The target is a secondary thiamine-phosphate synthase enzyme from Enterococcus.

Target sequence: MLKQISVFSEGFEFYQDITSMVNEHLMQSVEKDGMVSICAKGSTTALVTMRFEKGVIKDLLFFLEKLYPSGTKDNHFELTRDPNGMAHIKNILLGNSQSLAYMNRKLILPEKHRLVFFDFDLRTSQREIYLNY

Starting nanobody, numbered sequentially: QVQLVESGGGLVQAGGSLRLSCTASGRTISDYNMAWFRQAPGKERDRVSAISAATGLTWYHDSVKGRFTISRDNAKNTVYLQMNSLKPEDTAVYYCAARDLRSSDPSGRHRYWGQGTQVTVSS

Structure prediction before any mutation:
């Protein structure tokens, strides 16, 4: 069954732990145990399971910036005049969907891990995330 | 929960300068993406500048790029907006905003606002 979560993204290094939002949907699942498919709709967003604490978050964002610095003049800009090529590349590198197991209507994640939604675009936007379980 | 207080607003002639300060209490700003927003009468609130907690990178709206500078002083728990070459169109209430790198709020609240400080630029 396809369900939707909405997230208001402020842009500029936006991220939000959505684990609890997904678990709230799974509480309504017919199946007690199973798999959930989770897909973000944006082309500049990402869905990642990660150890969710300040150090890892800072290190990830710092690493991504070193790999593809903001403001890089690139082929995306030359073709489209949109300066968000780095956001598209981060989307590609991190991935924009997840398949996760759940048991007793809760996600199975490693200890201290959360499901985190990223938005690498600079603008504010309403973002949609789809769940199938 | 973080509390934010802006200061430094006022009346200035076009071409002049002002420095806004935003002092935080309750929490340290080192874990927050800090931003300045502004809202002119009858307009929506727009982001003017931001500074990353993670990378130190800064961002500026095109209308202020080259004229405004955001900075932070973690020791003073304060974020600044240096505004140079001010124009009448910069007239607005300026708000400091903080967004948590990791929200511990059960409701998912990520963003905190100051009360705002008025900036008026006369021609």
């Amino acid at each position: 069954m396809l369900k939707q979560i909405s997230v208001f993204s402020e842009g500029f290094e936006f991220y939000q732990d959505i684990t609890s939002m997904v678990n709230e949907h799974l509480m309504q699942s017919v199946e007690k145990d199973g798999m959930v498919s989770i897909c973000a709709k944006g082309s500049t967003t990402a869905l990642v399971t990660m150890r969710f604490e300040k150090g890892v978050i800072k290190d990830l964002l710092f690493f991504l910036e070193k790999l593809y610095p903001s403001g890089t003049k690139d082929n995306h800009f030359e073709l489209t005049r949109d300066p968000n090529g780095m956001a598209h590349i981060k989307n590609i590198l991190l991935g924009n969907s997840q398949s996760l197991a759940y048991m007793n209507r809760k996600l199975i994640l490693p200890e201290k891990h959360r499901l985190v939604f990223f938005d690498f675009d600079l603008r504010t936007s309403q973002r949609e995330i789809y769940l199938n379980y | 929960q973080v509390q934010l207080v802006e200061s430094g607003g006022g009346l200035v002639q076009a071409g002049g300068s002002l420095r806004l300060s935003c002092t935080a209490s309750g929490r340290t700003i080192s874990d927050y993406n800090m931003a300045w927003f502004r809202q002119a009468p009858g307009k929506e609130r727009d982001r003017v500048s931001a500074i990353s907690a993670a990378t130190g990178l800064t961002w500026y709206h095109d209308s202020v790029k080259g004229r405004f500078t955001i900075s932070r002083d973690n020791a003073k728990n304060t974020v600044y907006l240096q505004m140079n070459s001010l124009k009448p169109e910069d007239t607005a209430v300026y708000y400091c905003a903080a967004r948590d790198l990791r929200s511990s709020d059960p409701s998912g609240r990520h963003r905190y606002w100051g009360q705002g400080t008025q900036v008026t630029v006369s021609s």

All structures and effects described here come from prediction rather than measurement, and real binding may differ.

In the binder's CDR2, S52 rests on target F12 and hydrogen-bonds to E13, while L57 packs against target E65. Is the mutant with S52P and L57F predicted to bind worse than the starting design? Yes, it is. The model cannot place it reliably on the target. Proline removes a hydroxyl and phenylalanine adds bulk, so either could be responsible.

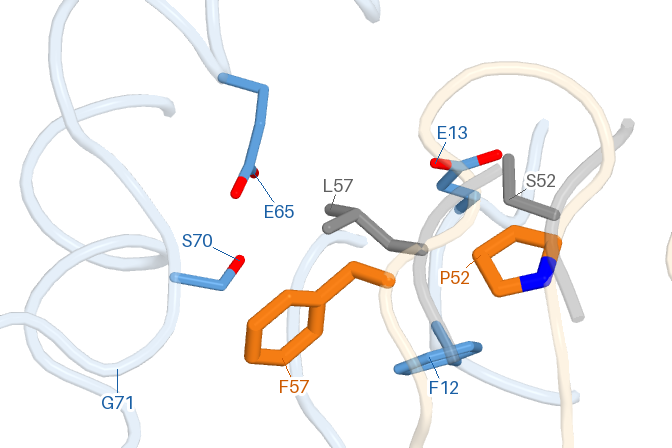
S52P and L57F near target F12, E13 and E65, with old side chains gray, new ones orange and target residues blue. The close-ups each come from a single predicted structure, whose polar contacts are dashed; some don't hold up in repeat predictions, and the text doesn't count them.

G108, in the binder's CDR3, has no lasting contact with the target. Does G108N weaken or strengthen predicted binding? Neither; it holds about steady. The asparagine finds no stable partner either, and the starting design stays.

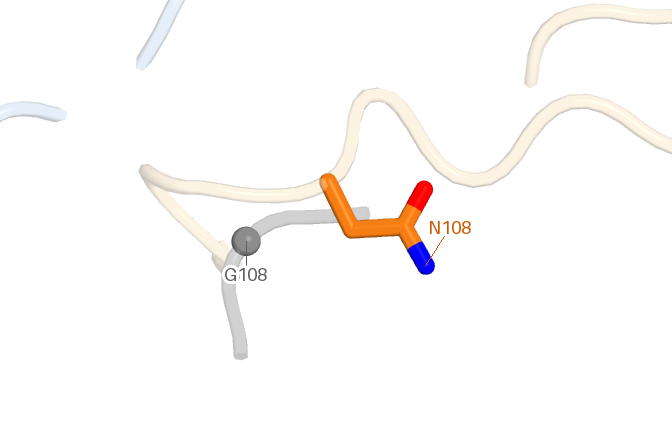
G108N, with no target residue close enough to draw.

In CDR2, A50 touches target F12 and L57 touches target E65. Does predicted binding survive A50W and L57V intact? Yes, and it improves. W50 lies against both F12 and E13, and V57 reaches target S70 as well as E65. The binder's framework R47 trades a hydrogen bond to target L122 for contact with F12, which binder S52 leaves. Fuller cover of the F12 ring may help, though the substitutions share the credit. This becomes the best design so far.

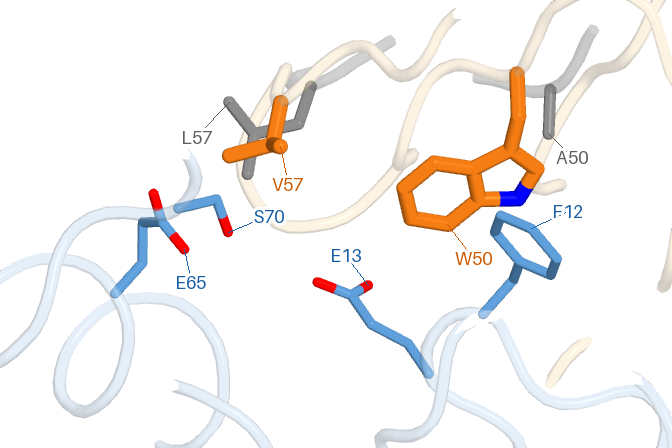
A50W and L57V with target F12, E13, E65 and S70.

Neither G108 nor H110 in CDR3 steadily touches the target. Might a mutant with G108N and H110F be expected to bind more poorly? No; it should bind better. N108 now hydrogen-bonds to the backbone of target E13 and Y15 and packs against F14 and Y15. F110 meets target E10, and binder P106 pairs backbones with target D17, although binder R111 loses its salt bridge to E10. CDR3 appears to settle along the target's strand. Since G108N did little in the starting design, it may need F110 or the CDR2 changes. Both substitutions are kept.

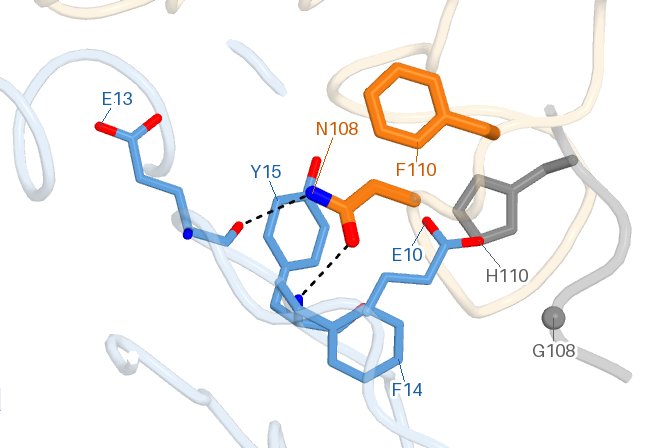
G108N and H110F with target E10, E13, F14 and Y15, the old binder overlaid on the new pose.

The binder's N108 holds the backbone of target E13 and Y15. Put plainly, does N108D help or harm predicted binding? It harms it greatly. D108 only grazes the strand, and the neighboring P106 and S107 lose contacts with target D17 and F14. Aspartate has nearly the same shape as asparagine, but its side chain cannot donate hydrogen bonds and brings negative charge near target E10 and E13, which probably explains the loss.

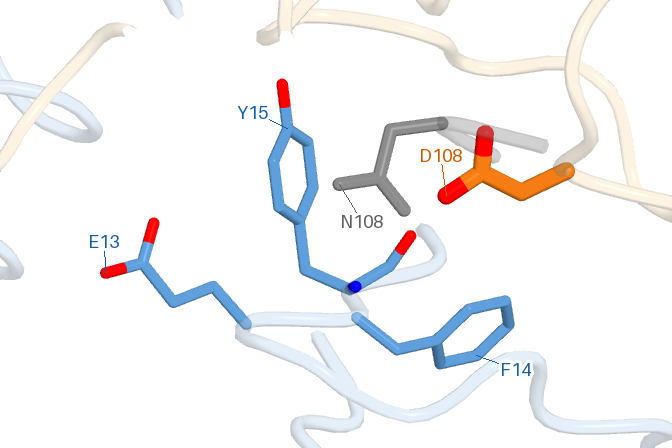
N108D beside target E13, F14 and Y15.

Next to that same asparagine, binder S107 packs against target F14 and Q16. With S107T and N108G, is the modelled binding worse than in the best design so far? Yes, far worse. Both new residues merely brush the target, and binder R109 shifts from F14 and Q16 toward target F8. Losing the amide probably loosens the loop, though the threonine may contribute.

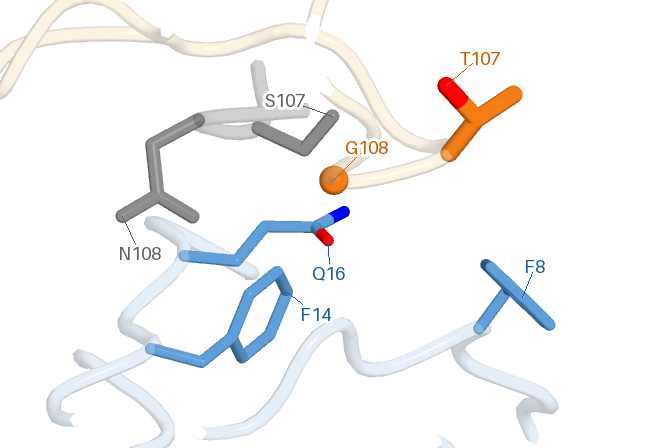
S107T and N108G with target F8, F14 and Q16, the old binder overlaid on the new pose.

T55 in CDR2 rests on L61 and E65 of a target helix, while L101 in CDR3 touches target K58 and bonds through its backbone to Y15. Do T55I and L101V weaken or strengthen predicted binding? They weaken it sharply. I55 has no steady contact, V101 scarcely reaches Y15, and binder D31 loses its salt bridges to target K54 and K58. The binder seems to slip off the helix, but the blame cannot be divided.

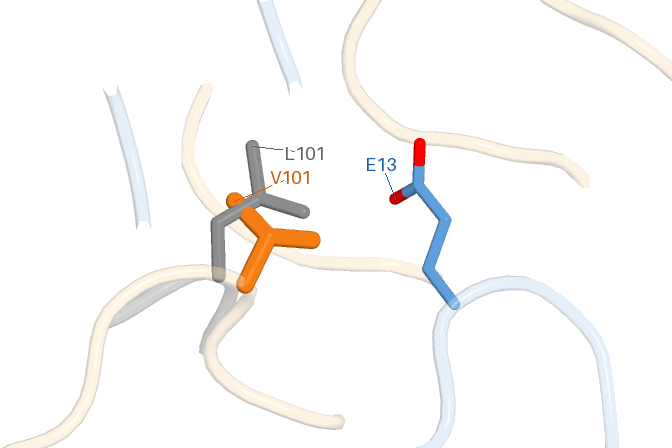
L101V with target E13, the old binder overlaid on the new pose.

R99 in CDR3 forms a salt bridge with target E10 and hydrogen-bonds to the backbone of G11 and F12. Does predicted binding come through R99S intact? Yes, and it improves. S99 has no stable target contact, but binder D100 takes over from D31 in pairing with target K54, and binder L101 gains target F52 while losing its bond to Y15. Removing a long side chain may let CDR3 sit more comfortably; the contacts alone do not explain the gain. S99 is carried forward.

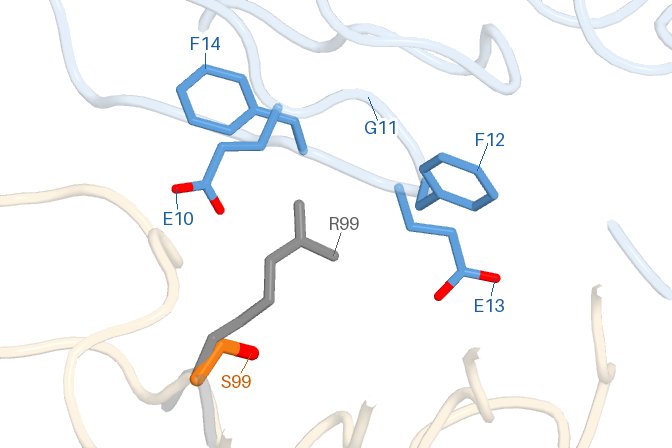
R99S with target E10, G11, F12, E13 and F14.

N33 in CDR1 only skims target F12 and E13, whereas binder D100 pairs with target K54. Should a mutant with N33G and D100N be expected to bind more poorly? Yes, much more poorly. No dependable pose emerges. Neutralizing D100 removes the salt bridge, and glycine may loosen CDR1; either could matter.

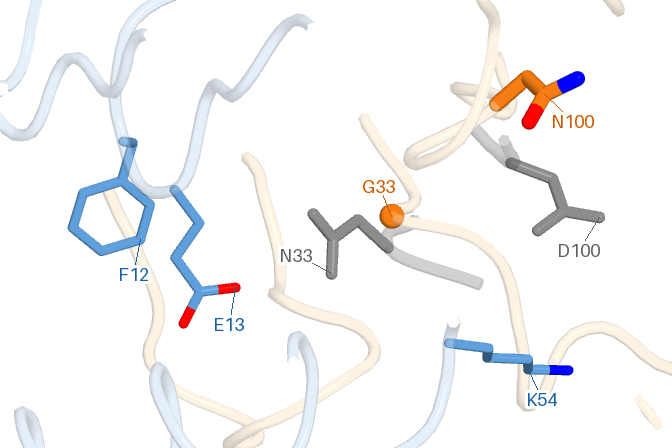
N33G and D100N with target F12, E13 and K54.

D31 in CDR1 forms a salt bridge with target K58, and binder N108 grips the strand around Y15. Do D31E and N108L help or harm predicted binding? They harm it badly, leaving the binder's position uncertain. Glutamate keeps the charge but lengthens the reach, while leucine has no side-chain hydrogen bonds to offer. Given N108D, the leucine is the likelier cause.

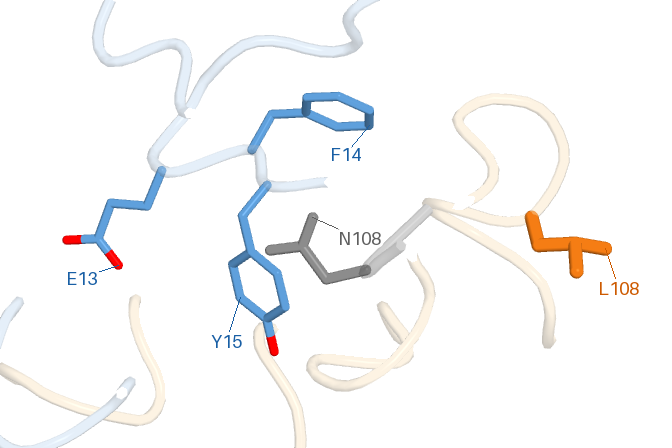
N108L with target E13, F14 and Y15, overlaid on the earlier design's pose.

A54 in CDR2 sits against K58 and L61 on the target helix. Does A54V make a worse predicted binder than the best design so far? Yes, it does. V54 keeps those contacts and adds target F62, but binder D100 cedes target K54 to D31, and binder L101 loses target F52. The extra bulk may shift the binder enough to cost more than it gains.

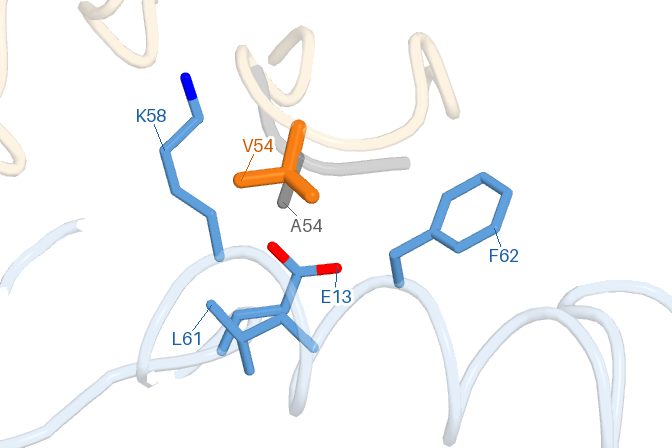
A54V with target K58, L61 and F62.

Binder D31 pairs with target K58, and N108 bonds backbone to backbone with target Y15. Do D31F and N108P weaken or strengthen modelled binding? They weaken it greatly, and no convincing complex forms. Phenylalanine cannot make a salt bridge, and proline lacks both the side-chain amide and a backbone NH, so both sites may suffer.

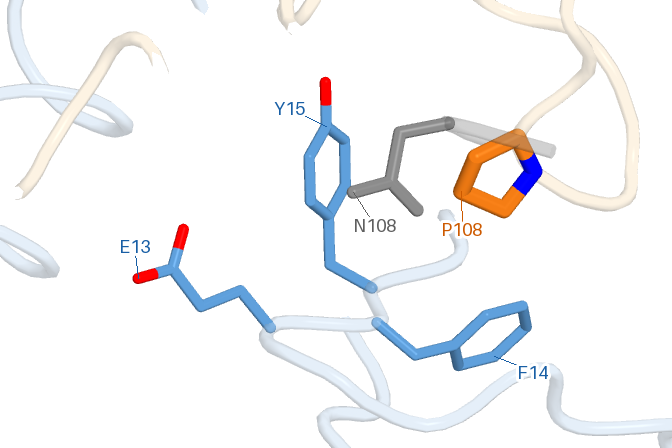
N108P beside target E13, F14 and Y15.

R109 in CDR3 packs against target E10 and F14 and hydrogen-bonds to Q16 and the F8 backbone, while binder D31 holds target K58. Does predicted binding survive D31Q and R109Y intact? No, it falls steeply, and the model finds no trustworthy pose. Each substitution removes a charge that complements nearby target residues, a plausible cause, though their effects are not separated.

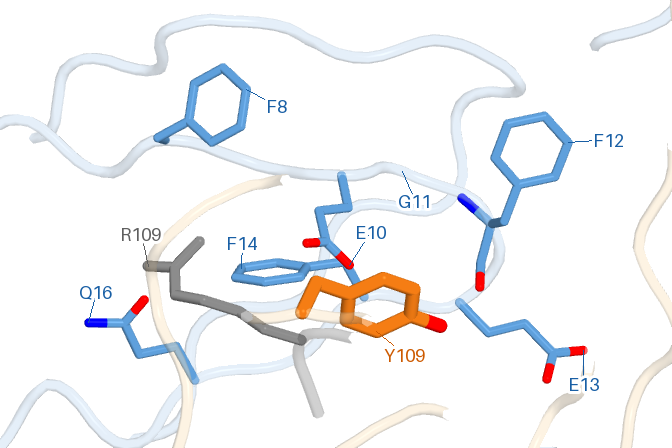
R109Y with target F8, E10, F14 and Q16, overlaid on the earlier design's pose.

In CDR2, W50 covers target F12 and E13, and T55 meets target L61 and E65. Might W50L with T55Y be expected to bind more poorly? Yes, far poorer binding is expected. The mutant has no reliable placement. Leucine offers less surface than tryptophan, and tyrosine may be too large to fit against the helix.

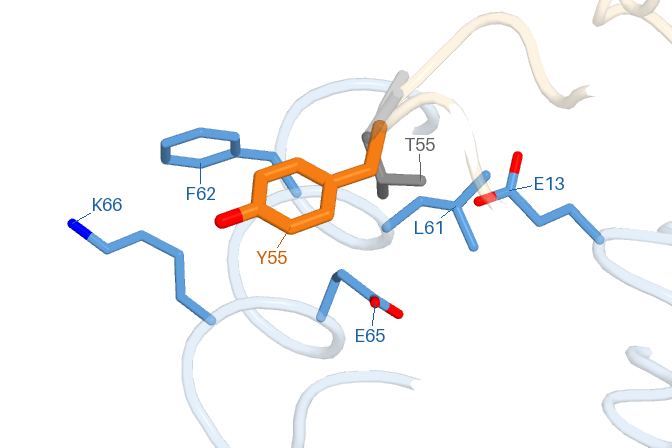
T55Y near target L61, F62 and E65.

Does W50A alone, removing the binder's ring from target F12 and E13, help or harm predicted binding? It harms it. A50 touches only F12, binder R47 and S52 return to their starting contacts, and the CDR3 contacts with target K54 through D100 and F52 through L101 disappear. This isolates a benefit of tryptophan, which probably both fills space and sets the binder's angle.

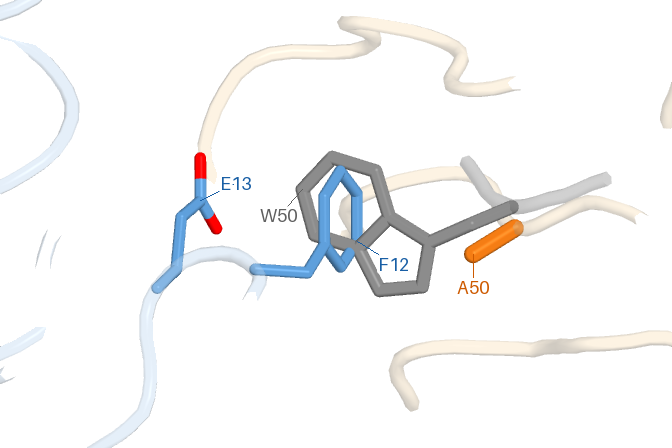
W50A with target F12 and E13.

Binder S52 hydrogen-bonds to target E13, and N108 bonds to that residue's backbone and to Y15. Is the mutant with S52N and N108T predicted to bind worse than the best design so far? Yes, far worse, with no well-defined pose. Both positions stay polar, so polarity alone seems insufficient: asparagine may crowd position 52, or threonine may fail to reproduce the amide's bonds.

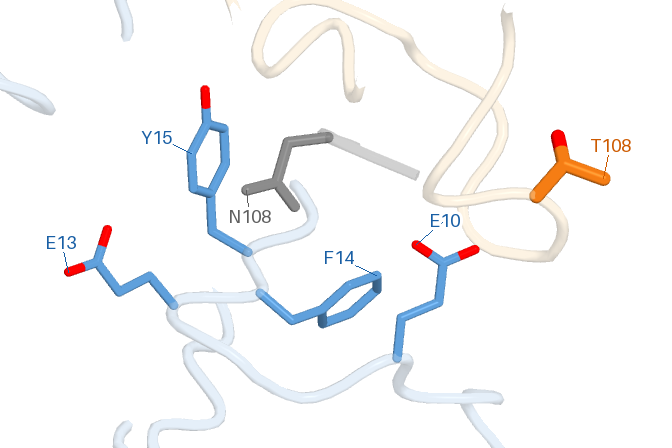
N108T with target E13, F14 and Y15, overlaid on the earlier design's pose.

V57 in CDR2 packs against target E65 and S70, while binder N108 lies along F14 and Y15. Do V57K and N108Q weaken or strengthen predicted binding? They weaken it severely, and the model cannot settle on a complex. Lysine could in principle pair with E65, but may fit poorly. Glutamine keeps the amide, yet its extra carbon may misplace it. Neither is tested alone.

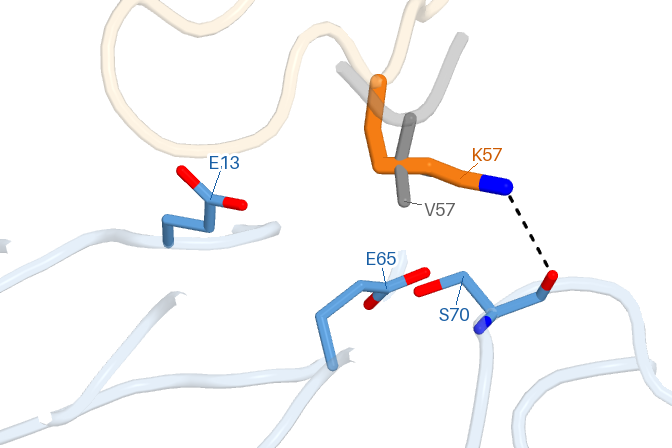
V57K with target E13, E65 and S70.

The best design overall carries A50W, L57V, R99S, G108N and H110F. It is predicted to bind far better than the starting nanobody, with a confidently modelled interface.

Final sequence: QVQLVESGGGLVQAGGSLRLSCTASGRTISDYNMAWFRQAPGKERDRVSWISAATGVTWYHDSVKGRFTISRDNAKNTVYLQMNSLKPEDTAVYYCAASDLRSSDPSNRFRYWGQGTQVTVSS

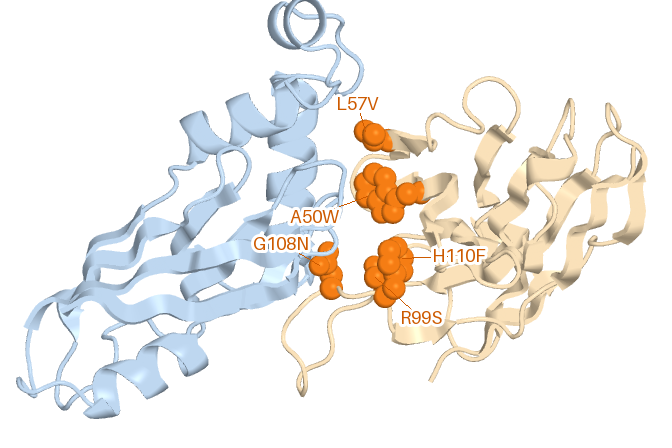
The final complex, with the target pale blue, the binder pale orange and the changed side chains as orange spheres.

Against this target, the predictions favor a CDR3, residues 106 to 110, laid along the stretch from target F8 to D17. Asparagine at 108 bonds to the backbone there, flanked by S107, R109 and F110, and every mutant that replaces it fares far worse. They also favor a large aromatic at binder position 50, joining R47 and W59 around target F12, and a serine at 52 bonded to target E13.

Facing the target's helix, the favored binder has compact residues, A54, T55 and V57, with acidic D31 and D100 opposite target K58 and K54 and a leucine at 101 reaching F52. Several of these preferences rest only on paired substitutions and are less certain. At 99, serine is preferred to arginine despite the lost salt bridge. The predictions argue against negative charge at 108, added bulk at 54 and a small residue at 50, and against assuming that an extra contact means a better design.